A proline, the middle of three in a row, marked a loop of the target, a phage-related protein from [Eubacterium] siraeum. A nanobody was modelled against this loop and the neighbouring strands and helix. All structures and binding effects described here were computed, not measured.

Target sequence: MAKNLIWVKGVLLPPPDIDGYNATRCKTWEPNTGRNAAGTTVGSILCWKYKIELKWSFLTEAQVKSLRNLFENKPDYFAVKFDYDGEYKEITAYSTDLTATGKLYAGSGYYYKSVSINLIER

Starting nanobody: QVQLVESGGGLVQPGGSLRLSCAASGFTFSSYYMYWVRQAPGKGPEWLSHMIPDTNIKKYTDSVKGRFTISRDNAKNTLYLQMNSLKPDDTAVYYCVALPPGSAFEWYWGQGTQVTVSS

Predicted starting complex, target first:
Amino acid sequence: MAKNLIWVKGVLLPPPDIDGYNATRCKTWEPNTGRNAAGTTVGSILCWKYKIELKWSFLTEAQVKSLRNLFENKPDYFAVKFDYDGEYKEITAYSTDLTATGKLYAGSGYYYKSVSINLIER
Amino acid sequence: QVQLVESGGGLVQPGGSLRLSCAASGFTFSSYYMYWVRQAPGKGPEWLSHMIPDTNIKKYTDSVKGRFTISRDNAKNTLYLQMNSLKPDDTAVYYCVALPPGSAFEWYWGQGTQVTVSS
Repeated sequence: MAKNLIWVKGVLLPPPDIDGYNATRCKTWEPNTGRNAAGTTVGSILCWKYKIELKWSFLTEAQVKSLRNLFENKPDYFAVKFDYDGEYKEITAYSTDLTATGKLYAGSGYYYKSVSINLIER
Repeated sequence: QVQLVESGGGLVQPGGSLRLSCAASGFTFSSYYMYWVRQAPGKGPEWLSHMIPDTNIKKYTDSVKGRFTISRDNAKNTLYLQMNSLKPDDTAVYYCVALPPGSAFEWYWGQGTQVTVSS
């Protein structure tokens, strides 16, 4: 049962939405990997890498600013602690661009309806 | 100083109901994200539900949808969890957790209240 807890640079992030946490172990193939004339795959897997997809709904402007400061400043590679199949893993990763959309005013301030980012193991 | 005090836990039979309360002080209650989290013996914490400030938006994990209802009373600085159709698997310590709306990710946890569901 996934716990959806994630630390970046030692900082515990707000929990993603229930459907907004997806951790995948991906194959990374050698550059010349392909199929020969007989349809047989040739080449090899270099390694396995984690990819973590994160989505939040309704974060404040200040929270989004903190996420941008965390991901858009040096160092470009950073520590991530996350849950994969009930075990916590620690990796060095980089991030994609932080996407924050659907800005709206509600009560005391502005919120972003949708915030997303992917983390990719180095 | 932020304080969160949970109450309303106890022993209940399967199919029963409980209402948990979390009394909050030391912060502007209406502006904080408020969460219910539970932890069963030997397991990691499970985020159950939360309320987004300034909205009526509530979120639930699948295991409690339709059975648990989160609510807040800003006049009383109190968060509630109404738990219906309780199962033995709901046995855990239940925590009230607060996250401020600001730029710092500072999590505040209560001490927890025990819920035991057994015959």

Residues were numbered sequentially along each chain, without antibody conventions. Mutations were all in the nanobody, and each variant was built on and compared with the best design so far.

The first variant combined D54N and F105D. In CDR2, Asp54 had hydrogen-bonded to target Ser108 and Tyr111, while Phe105 in CDR3 had packed against target Val11, Leu13, Pro14, Gln63, Ser66 and Leu67. The calculation disfavored the pair. No reliable pose emerged; a charge in that largely nonpolar patch was plausibly costly, although D54N may have contributed.

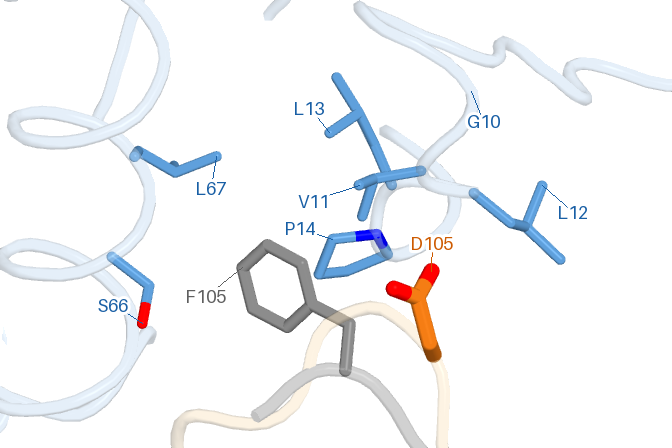
F105D overlaid on the earlier pose near target Val11, Pro14 and Leu67, with the old side chain gray, the new orange and target residues blue. These views use one predicted model apiece and draw its polar contacts as dashes; the text goes by what most predictions agree on, which may be fewer bonds.

K59V and F105N replaced a CDR2 lysine hydrogen-bonded to target Ser57 and the same phenylalanine. This variant was predicted to be damaging and could not be placed with confidence. Asparagine, though uncharged, was probably too small and polar to replace the ring, but its effect was not isolated.

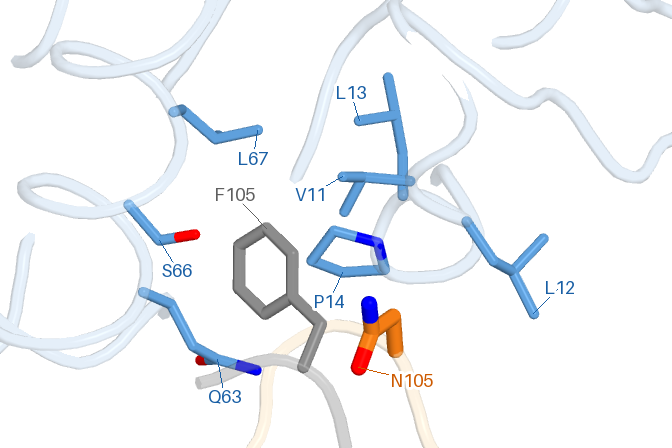
F105N near target Val11, Leu13, Pro14 and Leu67.

In CDR3, P101A was paired with A104F. The backbone of Pro101 had hydrogen-bonded to target Thr60, and Ala104 had only grazed target Ser66. The pair was disfavored by the calculation, and its pose was uncertain. Either a loosened loop or crowding by the new ring could have been responsible.

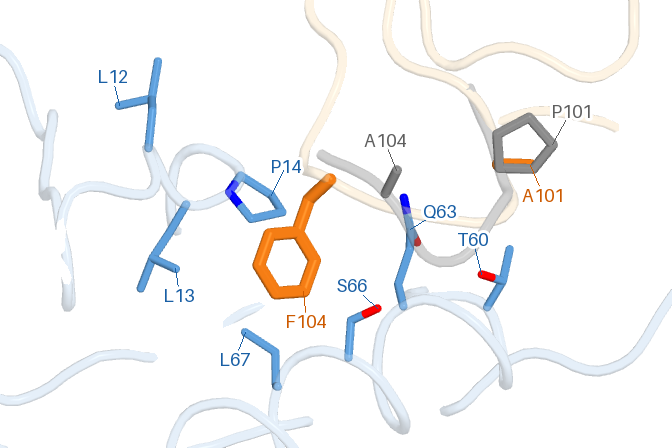
A104F and P101A overlaid on the earlier pose near target Pro14, Thr60, Gln63 and Ser66.

L99H altered a CDR3 leucine that had rested against target Pro14. It was predicted to be advantageous and was carried forward. His99 hydrogen-bonded to target Gln63, and nanobody Ala104 gained packing against target Pro14 and Leu67. Nanobody Phe105 exchanged target Leu13 and Pro14 for Leu70, and nanobody Ser103 lost a backbone bond to target Ser66. The gain may have come from the new bond or from this resettling of the loop.

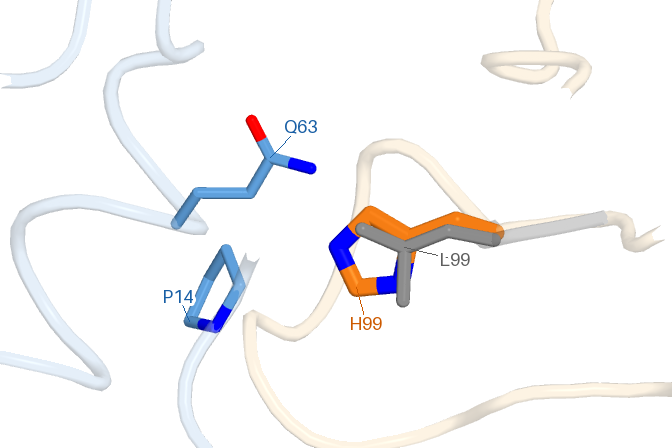
L99H with target Pro14 and Gln63.

D54Y and I57Y introduced two tyrosines into CDR2, where Asp54 had bonded to target Ser108 and Tyr111 and Ile57 had packed against target Phe58. The calculation disfavored this variant and gave no dependable pose. The rings may have been too bulky, or the aspartate's bonds may have been missed.

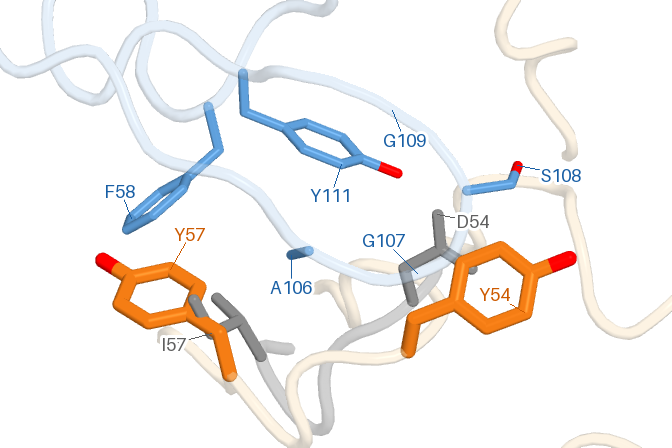
D54Y and I57Y near target Phe58, Ser108 and Tyr111.

I57V shortened the isoleucine beside target Phe58, while A104V enlarged an alanine now lying against target Pro14, Gln63 and Leu67. Together they were predicted to be severely damaging. With no trustworthy pose, the cause remained open, although a branched side chain might not have fitted where the alanine's methyl group had.

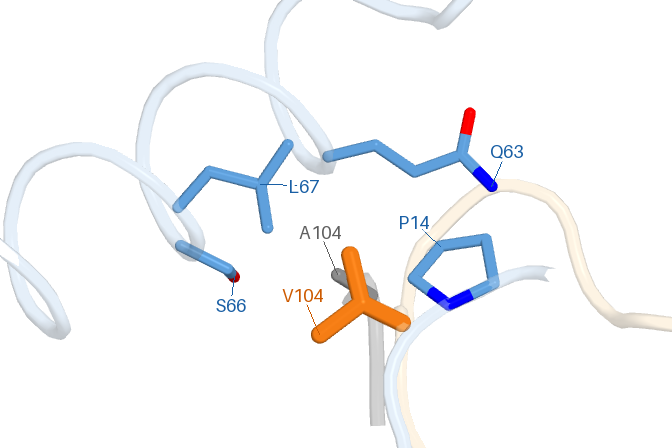
A104V near target Pro14, Gln63, Ser66 and Leu67.

D54T was combined with G102W, replacing the aspartate bonded to target Ser108 and Tyr111 and a CDR3 glycine that had brushed target Ala62 and Ser66. The variant was disfavored by the calculation, and no clear binding mode was found. Lost hydrogen bonds and added bulk in the loop were both plausible causes.

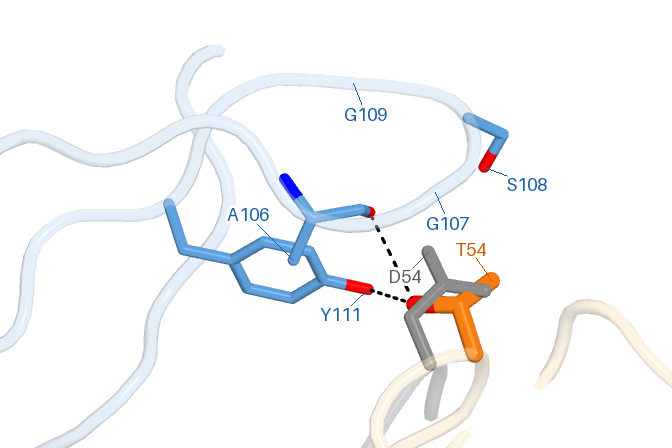
D54T beside the target loop spanning Ala106 to Tyr111.

Y35P and P53A changed a CDR1 tyrosine packed against target Pro15 and a CDR2 proline whose backbone bonded to target Tyr111. The calculation strongly disfavored them, and the complex was poorly defined. Proline at 35 removed the ring and may have distorted the nanobody's backbone, though P53A could not be excluded as a cause.

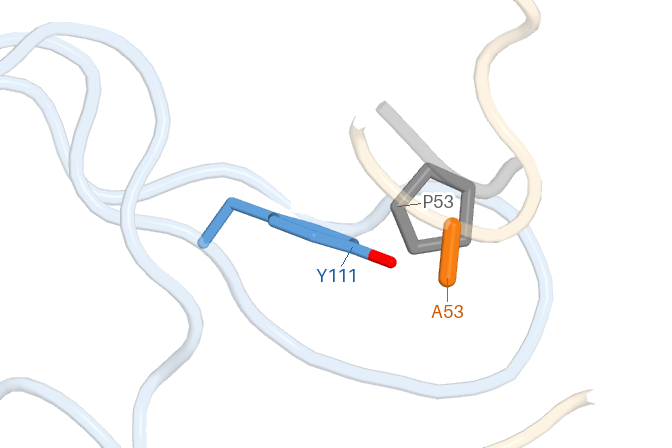
P53A near target Tyr111.

K59S and P100S replaced the lysine bonded to target Ser57 and a CDR3 proline whose backbone bonded to target Gln63. The calculation favored this variant, and both mutations were retained. Ser59 made no lasting contact, so the lysine's bond appeared dispensable, while Ser100 kept the backbone bond. Nanobody His99 gave up target Gln63 for Pro14, Ala104 gained a backbone bond to target Ser66, and Phe105 regained target Leu13. A more pliable CDR3 may have helped, but neither mutation was tested alone.

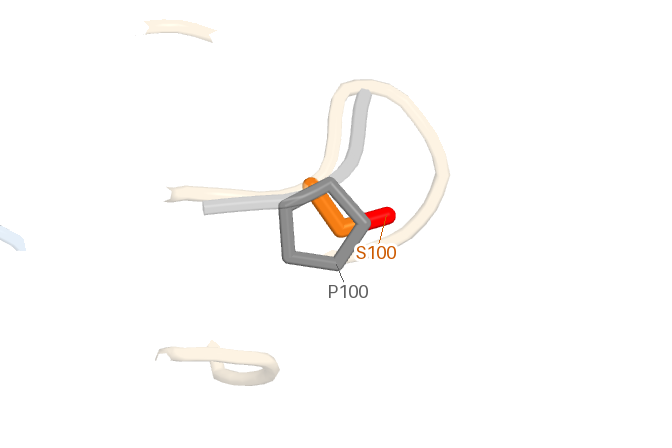
P100S, with no target residue close enough to be drawn.

H99L restored the original leucine, and W107Q accompanied it in CDR3. His99 had packed against target Pro14, and Trp107 against target Pro14 and Pro15. The pair was predicted to be highly advantageous and became the best design so far. Leu99 covered both prolines, while Gln107 packed against target Leu12 and Pro15 and hydrogen-bonded to the backbone of target Leu13. Nanobody Ala104 lost several contacts, but framework Pro45 and Trp47 reached target Met1 and Lys3, and Tyr33 bonded to the backbone of target Thr60. The two mutations may have been complementary, with leucine supplying nonpolar cover and glutamine satisfying a backbone group.

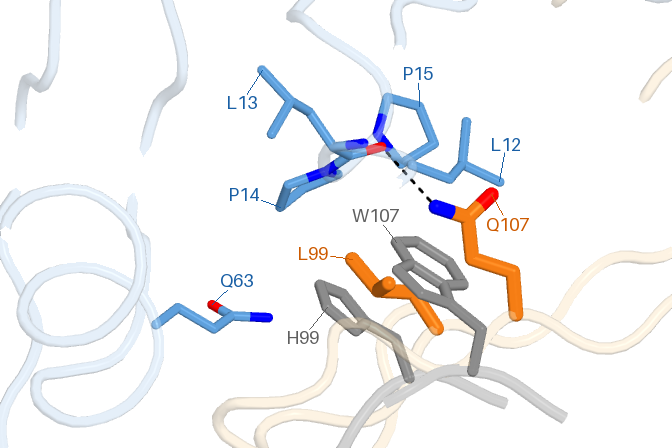
W107Q and H99L with target Leu12, Leu13, Pro14 and Pro15.

I52V trimmed a CDR2 isoleucine lying against target Phe58. It was predicted to be tolerated, with essentially no change, and was not adopted. Val52 still packed against that ring, suggesting that the extra carbon mattered little.

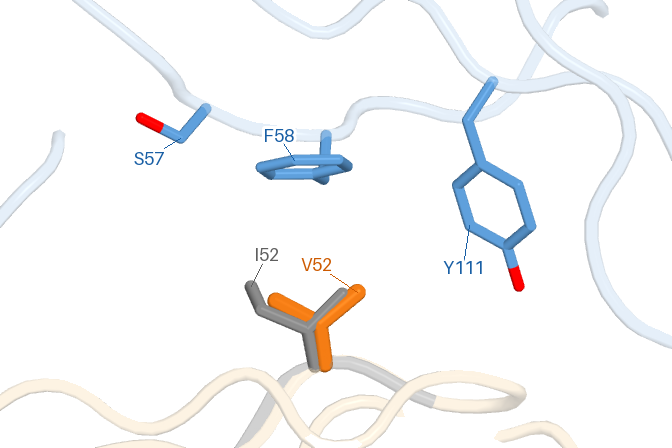
I52V with target Ser57, Phe58 and Tyr111.

D54Y was then made alone. Asp54 had packed against target Ala106, Gly107 and Tyr111 and bonded to target Ser108 and Tyr111, including the serine's backbone. The mutation was disfavored by the calculation. Tyr54 still touched target Gly107 and Tyr111 but formed none of those bonds, which suggested that this loop suited a compact hydrogen-bond acceptor better than a large ring.

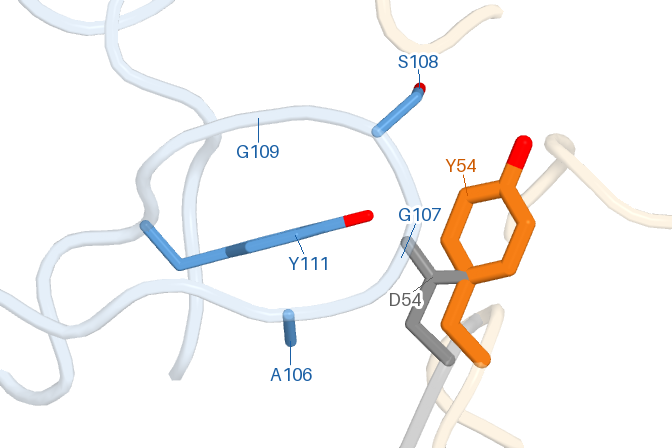
D54Y beside target Gly107, Ser108 and Tyr111.

Y35T replaced the tyrosine resting on target Pro15 and was predicted to be severely damaging. Thr35 scarcely reached the proline, and the pose shifted. Nanobody Tyr33 lost its bonds to target Thr60 and Gln63, and Pro45 left target Met1; new packing by nanobody Tyr33 and Ala104 evidently did not compensate. Aromatic rings stack well on proline, and this one probably helped set the nanobody's orientation.

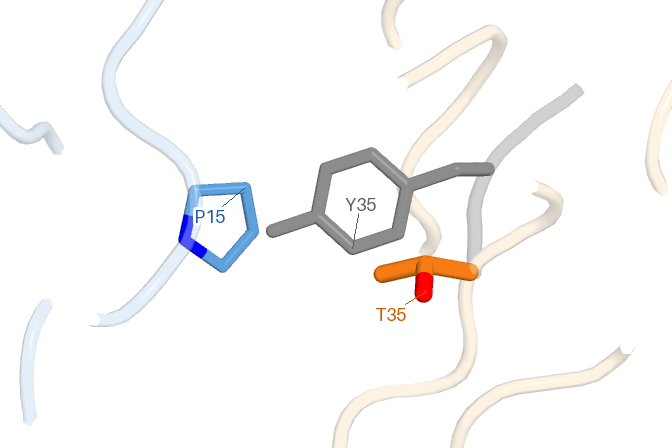
Y35T with target Pro15.

Y33W and Y35D changed two CDR1 tyrosines. Tyr33 had bonded to target Gln63 and the backbones of target Phe58 and Thr60, while Tyr35 had covered target Pro15. The calculation strongly disfavored the variant. Trp33 only packed against target Thr60, Asp35 made no persistent contact, and CDR2 lost packing against target Ala106, Gly107 and Tyr111. Both mutations removed interactions, so either could have accounted for the decline.

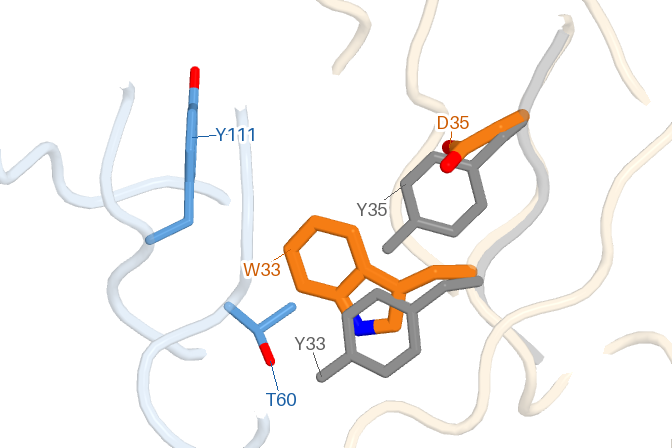
Y33W and Y35D near target Thr60 and Tyr111, with the earlier nanobody overlaid on the new pose.

Y33F removed the hydroxyl from the tyrosine bonded to target Phe58, Thr60 and Gln63, and P101N replaced the proline whose backbone bonded to target Thr60. This pair was predicted to be highly damaging. Asn101 preserved the backbone bond, whereas Phe33 packed against target Phe58 and Gln63 without hydrogen bonding. The missing hydroxyl was the likelier cause, though lost proline rigidity may also have mattered.

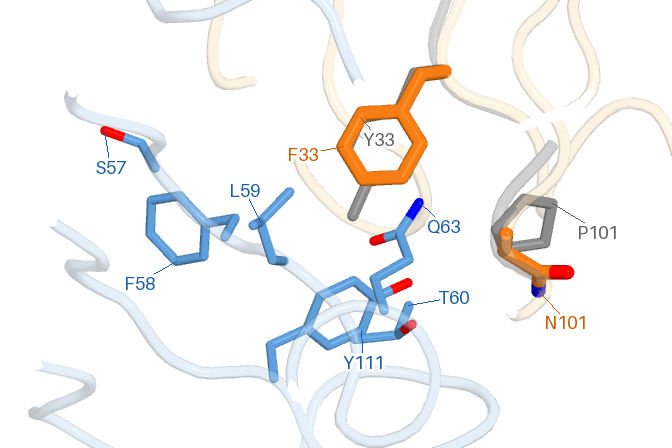
Y33F and P101N with target Phe58, Thr60 and Gln63.

Y33W alone replaced the same tyrosine, with its bonds to target Phe58, Thr60 and Gln63. It was strongly disfavored by the calculation and yielded no credible pose. The larger indole presumably could not reproduce the tyrosine's hydrogen-bonding geometry.

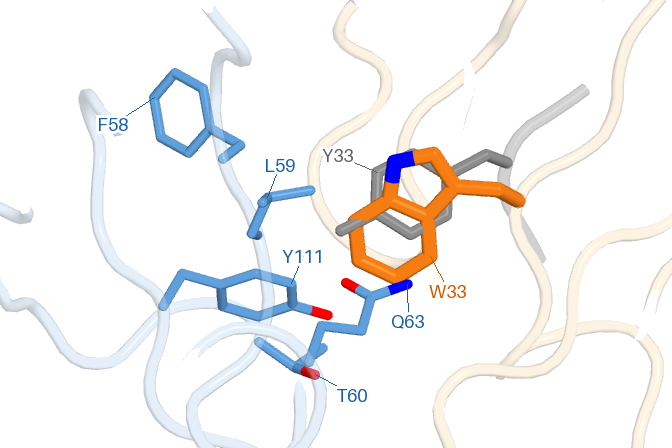
Y33W near target Phe58, Thr60 and Gln63.

Y35L put an aliphatic side chain in place of the ring on target Pro15. The predicted damage was large. Leu35 held no stable contact and the pose moved, separating nanobody Tyr33 from target Thr60 and Pro45 from target Met1. Nonpolar character alone seemed insufficient without the tyrosine's reach and flat face.

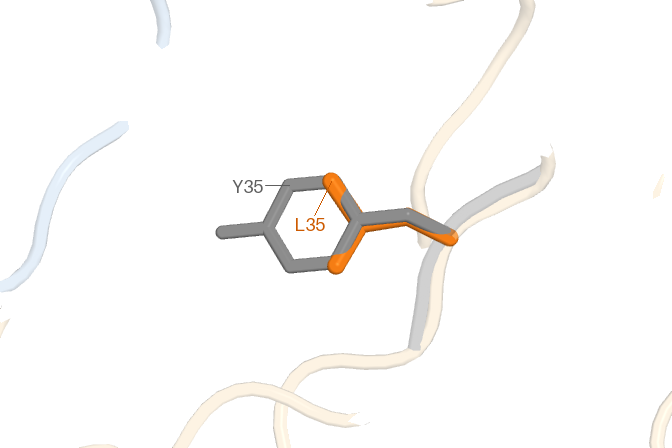
Y35L, with the earlier nanobody overlaid on the new pose and no target residue close enough to be drawn.

The best design overall carried K59S, P100S and W107Q, with position 99 returned to leucine. It was strongly favored over the starting nanobody by the calculation, and its interface was predicted with confidence.

Final nanobody: QVQLVESGGGLVQPGGSLRLSCAASGFTFSSYYMYWVRQAPGKGPEWLSHMIPDTNIKSYTDSVKGRFTISRDNAKNTLYLQMNSLKPDDTAVYYCVALSPGSAFEQYWGQGTQVTVSS

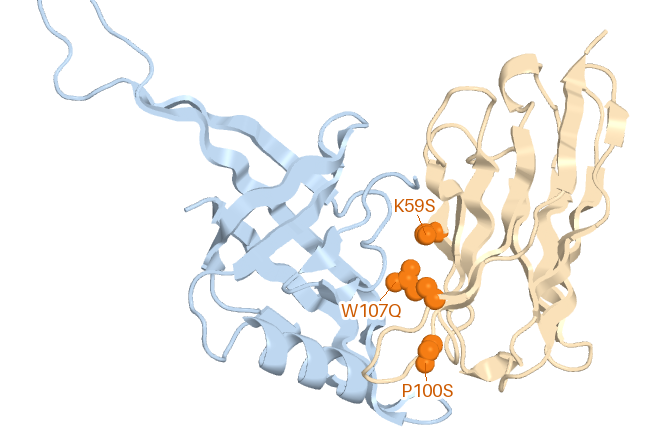
The final complex, with the target pale blue, the nanobody pale orange and side chains differing from the start as orange spheres.

The predictions most clearly favored nanobody Tyr35 against target Pro15, Tyr33 bonded to target Phe58, Thr60 and Gln63, and Asp54 bonded to target Ser108 and Tyr111. They also favored nonpolar Leu99 over the target prolines together with polar Gln107 beside the target Leu13 backbone. Against target Phe58, either isoleucine or valine served at nanobody position 52, and the lysine at 59 was unnecessary. Paired mutations gave weaker support for keeping Phe105 in the target's nonpolar patch, small residues at 102 and 104, and prolines at 53 and 101. The changes to avoid, by these predictions, were loss of the ring at 35, enlargement or loss of the hydroxyl at 33, bulk at 54 and, less certainly, a small polar side chain at 105.